The target is D,D-heptose 1,7-bisphosphate phosphatase from Clostridiaceae.

Target sequence: MTKRAVFLDRDGTLIVDHGYIHKPSQVELLPGVIEALIKLKTFGFELIIISNQSGIGRGFFTKKEVDHVNQHLYNLLISHKIKLTGIYYCPHHPDDKCTCRKPEPGLLLQALSEHKIDAKKSYFVGDKLTDVQAAIAAGVQPVLLSRDNVSTHTIPIIIVDSLLKFTKVIKQEDF

Starting design, a 65-residue minibinder: MSPEEMERFLKREVIELAKIEKKFQEKKKSGKVSKEEAKKITKEIKKLLKAILELVKLSAEYDDR

All structures and binding outcomes here come from computation, and none has been measured.

## Round 1: K11S

What's the verdict on K11S? Unfavourable, with weaker binding predicted. On the binder's first helix, K11 hydrogen-bonds to the backbone of target D127 and L145 and lies against L129, L144 and S146. Serine keeps only the L129 contact, presumably because it is too short to reach the rest. The starting design remains the running best.

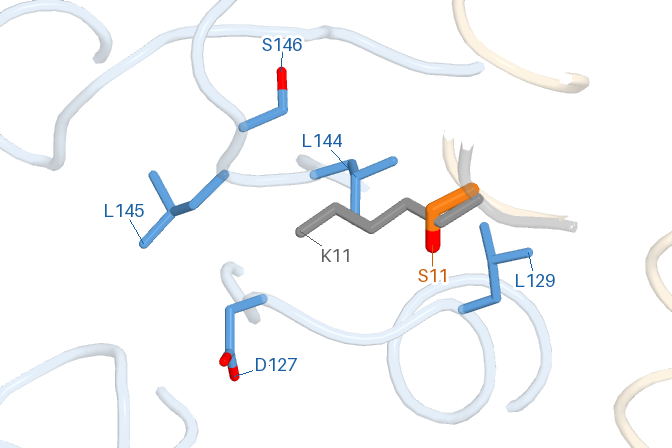
K11S, with the old side chain in gray, the new one in orange, and target D127, L129, L144, L145 and S146 in blue. Dashes in these pictures mark polar contacts in a single prediction; the text follows the consensus of the predictions, so the two can differ.

## Round 2: K57E

Does K57E make this a better binder? No, it is predicted to be about the same. On the second helix, K57 rests against target P103, whereas glutamate only grazes Q133. Since the charge can be reversed at little cost, this lysine probably contributes little. The change is not kept.

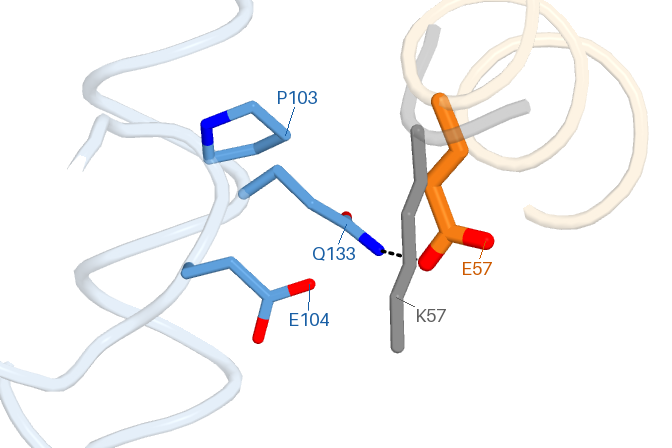
K57E beside target P103, E104 and Q133.

## Round 3: K11Y, Q25F, L53N and R65Q

Might a variant with K11Y, Q25F, L53N and R65Q be expected to bind more poorly? Yes, far more poorly. No reliable pose emerges, so we have only the old contacts to go on. Binder K11 made its backbone hydrogen bonds, Q25 brushed target T154, L53 leaned on V132, and R65 shared a backbone hydrogen bond with R58. Round 1 makes the loss of K11 a suspect, but no single change can be blamed. All are discarded.

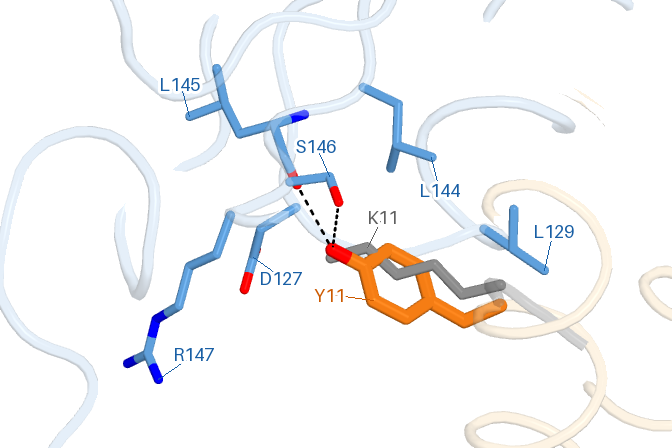
K11Y among target D127, L129, L144, L145, S146 and R147.

## Round 4: K11E

Would you rate K11E as positive, negative or null for affinity? Negative, by the prediction. Glutamate still touches target L129 and hydrogen-bonds to S146, but the bonds to the D127 and L145 backbone disappear. Lysine can donate hydrogen bonds to backbone carbonyls and a carboxylate cannot, which likely explains the loss. K11 stays.

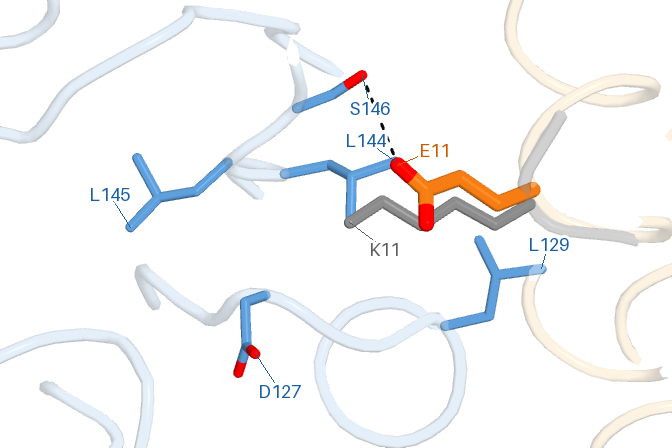
K11E with target D127, L129, L144, L145 and S146.

## Round 5: K11R, I15E, K46Q and D64E

What do K11R, I15E, K46Q and D64E together do to binding? They are predicted to impair it severely, leaving no trustworthy pose. In the running best, K11 holds the target backbone, I15 sits against target S146, D148 and I159, K46 bonds to the T154 backbone, and D64 has no lasting partner. I15E could bring a negative charge close to D148, though this round cannot separate that from the other changes. None is kept.

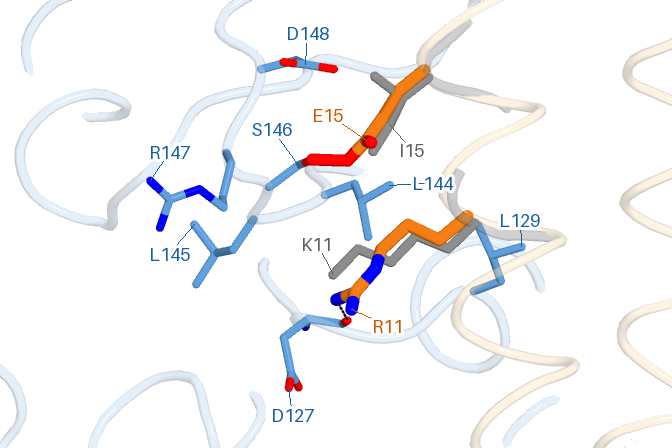
K11R and I15E near target D127, L129, L144, L145, S146, R147 and D148.

## Round 6: V14K and E21D

How do V14K and E21D affect the thermodynamic favourability of binding? The computed favourability falls sharply, and the binder cannot be placed with confidence. V14 lay against target L129, while E21 hydrogen-bonded to T154 and touched I155. Pressing a charged lysine onto a leucine could be costly, and so could shortening the acid. With both made at once we cannot tell, and the starting design stands.

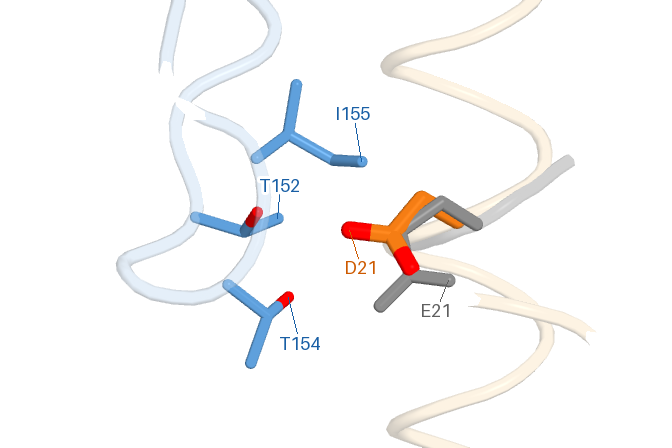
E21D with target T152, T154 and I155, the variant superimposed on the earlier design's pose.

## Round 7: T42E

What's the verdict on T42E? Favourable: predicted binding improves. From the second helix, threonine hardly reaches target T154, but the longer glutamate settles against it. Binder E21 also rearranges, giving up its bond to the T154 side chain and its I155 contact, while meeting H153 and bonding to the backbone of H153 and T154. The gain may come from this altered hold on the loop as much as from E42 itself. The T42E design becomes the running best.

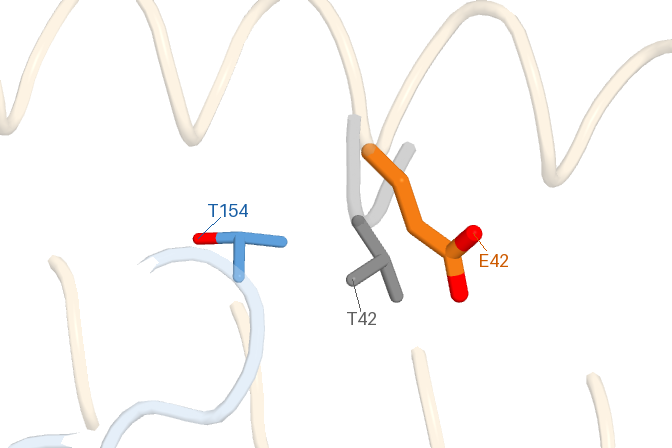
T42E next to target T154.

## Round 8: A18G, E21D, K22Q and L49F

Do A18G, E21D, K22Q and L49F make a better binder? Yes, the prediction says they do. Binder D21 keeps the glutamate's hydrogen bonds to the target backbone at H153 and T154, and adds bonds to the I155 backbone and the T154 side chain. L49 touched target T152 and I155, whereas the broader F49 covers I136, I155, P156 and I157, a hydrophobic patch well suited to an aromatic ring. G18 only skims the loop where alanine met V150, and position 22 moves from V150 to S151. Binder Q25 now engages H153 and T154 too.

The credit cannot be divided, and all four changes enter the running best. Since E21D is tolerated here, V14K looks the likelier cause of trouble in round 6, although the surrounding sequence differs.

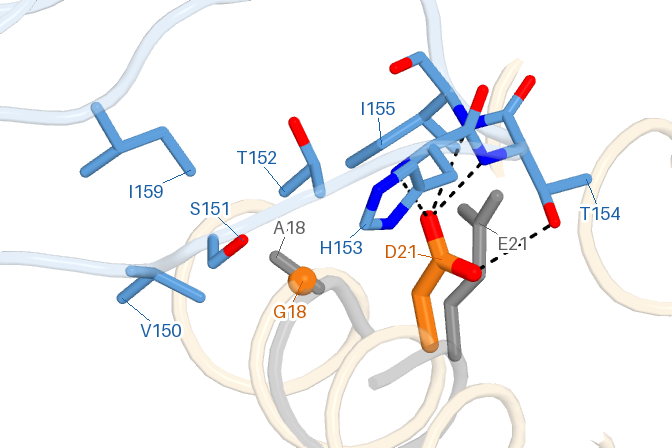
E21D and A18G along target V150, S151, T152, H153, T154, I155 and I159.

## Round 9: Q25R and K46R

Might the Q25R and K46R variant be expected to bind more poorly? No, binding should be similar. Binder R25 stays against target H153 and exchanges glutamine's hydrogen bond to T154 for one to S151. R46 rests on T154 as the lysine did. These look like even trades between long polar side chains, and neither is carried forward.

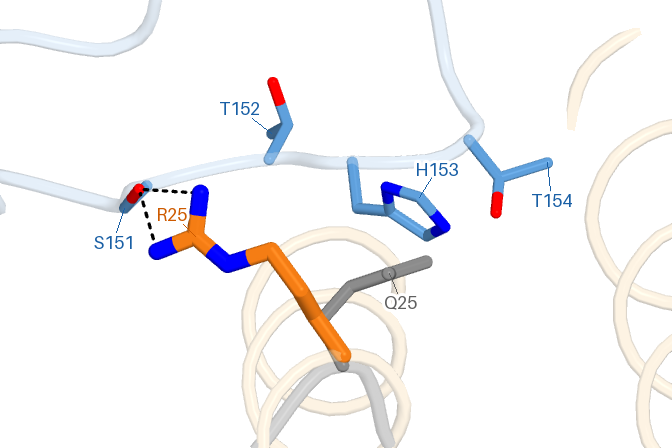
Q25R beside target S151, T152, H153 and T154.

## Round 10: E42P and D63Y

Are E42P and D63Y positive, negative or null for affinity? Null, most likely, going by the prediction. Proline nearly loses touch with target T154. In the binder's tail, tyrosine forfeits the salt bridge from D63 to target R101 and finds no steady partner. Small gains elsewhere, D21 against target H153 and D64 against P94, may compensate, but the result hints that E42's own contact is not essential. The running best is unchanged.

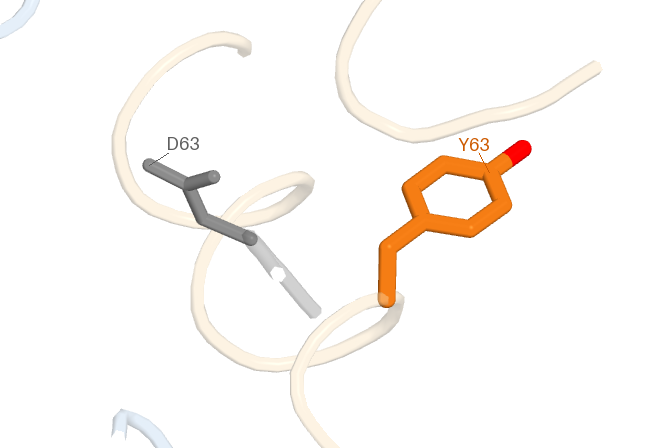
D63Y, with the old binder superimposed on the new pose and no target residue near enough to draw.

## Round 11: K27L

What does K27L do to binding? It leaves predicted binding essentially unchanged. Neither lysine nor leucine at this first-helix position makes sustained contact with the target, so the added hydrophobic surface seems to have nothing to cover. K27 stays.

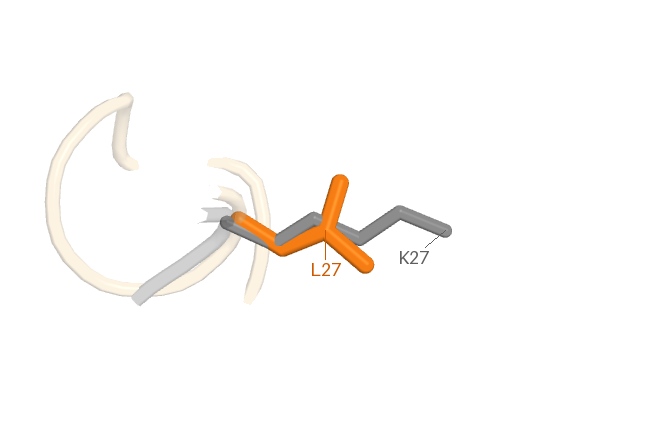
K27L, with no target residue close enough to show.

## Round 12: E7L and L53M

How do E7L and L53M affect the thermodynamic favourability of binding? It is predicted to go up. In the running best, L53 meets target Q133 through side-chain contact and a backbone hydrogen bond. The longer, flexible methionine lacks that bond but lies across both V132 and Q133, and binder L17 comes to rest on target I155. L7, meanwhile, gives up glutamate's K128 contact and its bond to the L129 backbone, merely brushing L129.

Better hydrophobic fit is a plausible reason, but the contacts do not explain any benefit from L7, and neither change is tested alone. Both join the running best.

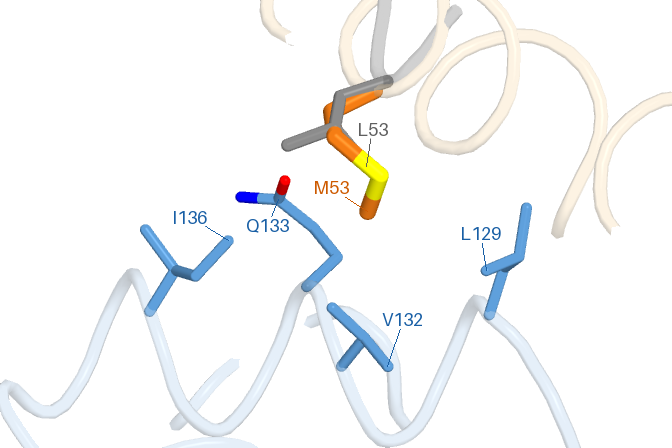
L53M with target L129, V132, Q133 and I136.

## Round 13: L10N, K11L, K46L and R65E

What's the verdict on L10N, K11L, K46L and R65E? Unfavourable, with weaker binding expected. Binder L11 still contacts target L129 and L144, but its side chain cannot hydrogen-bond to the backbone. R65 had a salt bridge with target D17 and backbone hydrogen bonds with S54 and R101. E65 loses these and, though it touches K128, sits near the like charge of D9. L46 loosens the T154 contact, and position 10 just grazes L129 either way. The losses at 11 and 65 are the natural suspects, though neither is isolated. The set is dropped.

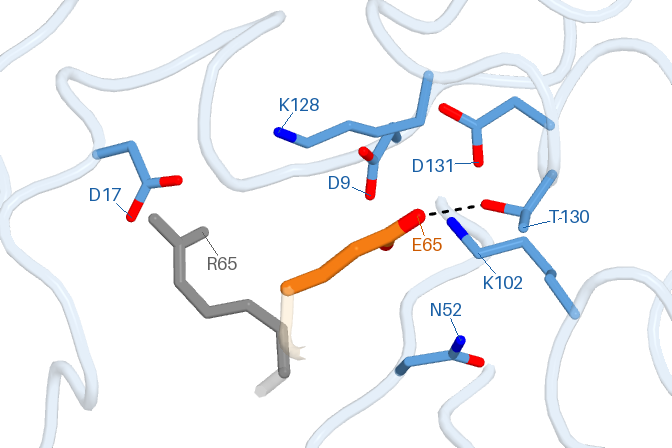
R65E among target D9, D17, N52, K102, K128, T130 and D131.

## Round 14: K11R

Does K11R alone make a better binder? No, the prediction is much the same. Arginine preserves the hydrogen bonds to the backbone of target D127 and L145 and the L129 contact, while letting go of L144 and S146. That suggests a long, positive hydrogen-bond donor is what counts here, and that K11R alone probably does not account for round 5. The running best keeps its lysine.

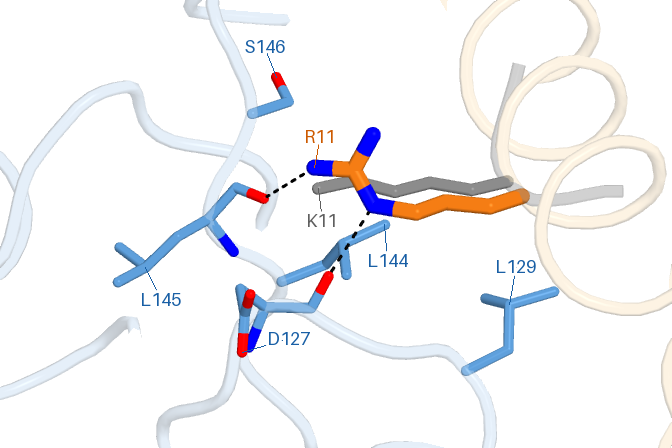
K11R with target D127, L129, L144, L145 and S146.

## Round 15: I15V and E26K

Might the I15V and E26K variant be expected to bind more poorly? No, it should bind about as well. The smaller valine stays against target D148 but no longer reaches S146, and position 26 has no regular target partner with either charge. Position 15 apparently tolerates a modest trim. Neither change is adopted.

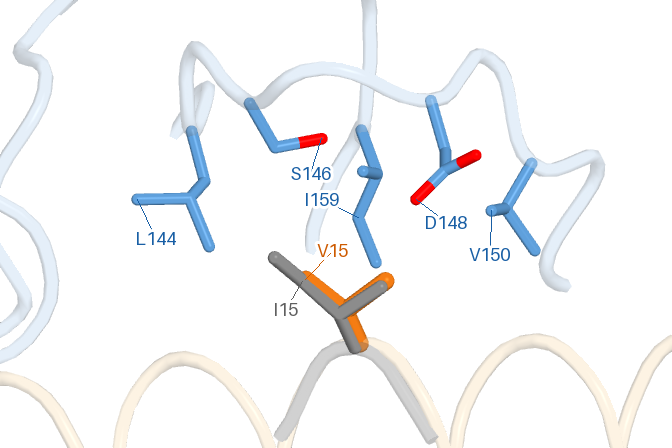
I15V near target L144, S146, D148, V150 and I159.

## Round 16: F49R

Is F49R positive, negative or null for affinity? Strongly negative, as predicted by the model. Arginine still touches target I155 and I157 but loses I136 and P156. Replacing the ring with a charged group probably leaves this hydrophobic patch poorly covered and makes the charge costly to bury. F49 stays.

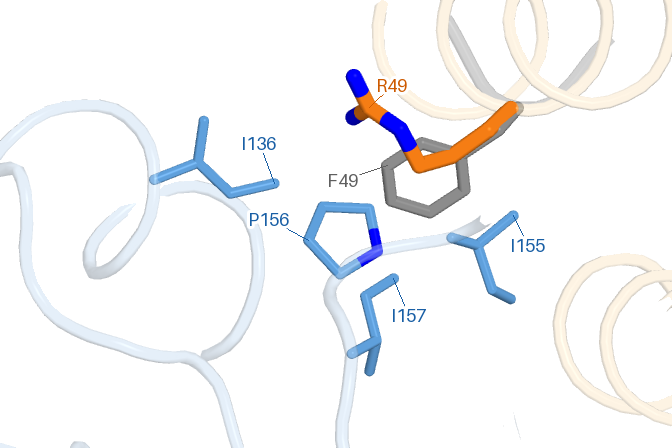
F49R against target I136, I155, P156 and I157.

## What the target wants

The best design overall is the one from round 12, carrying E7L, A18G, E21D, K22Q, T42E, L49F and L53M. It is predicted to bind far better than the start, with a confidently modelled interface.

Final sequence: MSPEEMLRFLKREVIELGKIDQKFQEKKKSGKVSKEEAKKIEKEIKKLFKAIMELVKLSAEYDDR

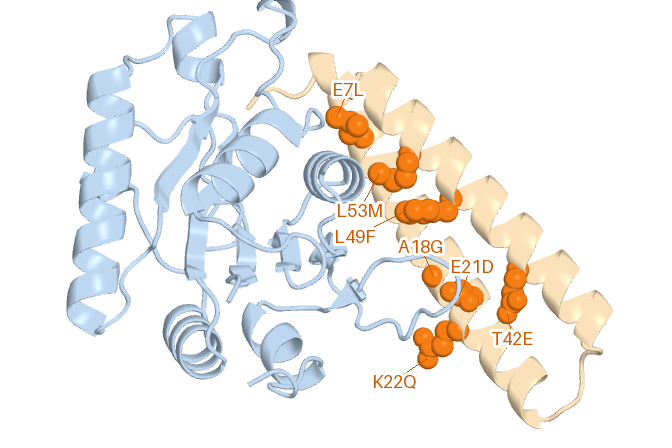
The final complex, with the target in pale blue, the binder in pale orange and side chains that differ from the start as orange spheres.

Single changes give the firmest guidance. The predictions favour lysine or arginine at binder position 11, reaching the backbone of target D127 and L145, and a large hydrophobic side chain such as phenylalanine at 49, covering I136, I155, P156 and I157. They argue against a short or acidic residue at 11 and against arginine at 49.

More tentatively, they favour polar partners for the target loop from S151 to I155, with aspartate at binder position 21 and support from 22, 25, 42 and 46. Nonpolar residues suit 14 and 53, against target L129 and V132 respectively, and arginine suits 65, near target D17. Charges at 14 and 15, or an acid at 65, appear only in combinations predicted to bind worse and call for caution. Positions 26, 27 and 57 seem to matter little.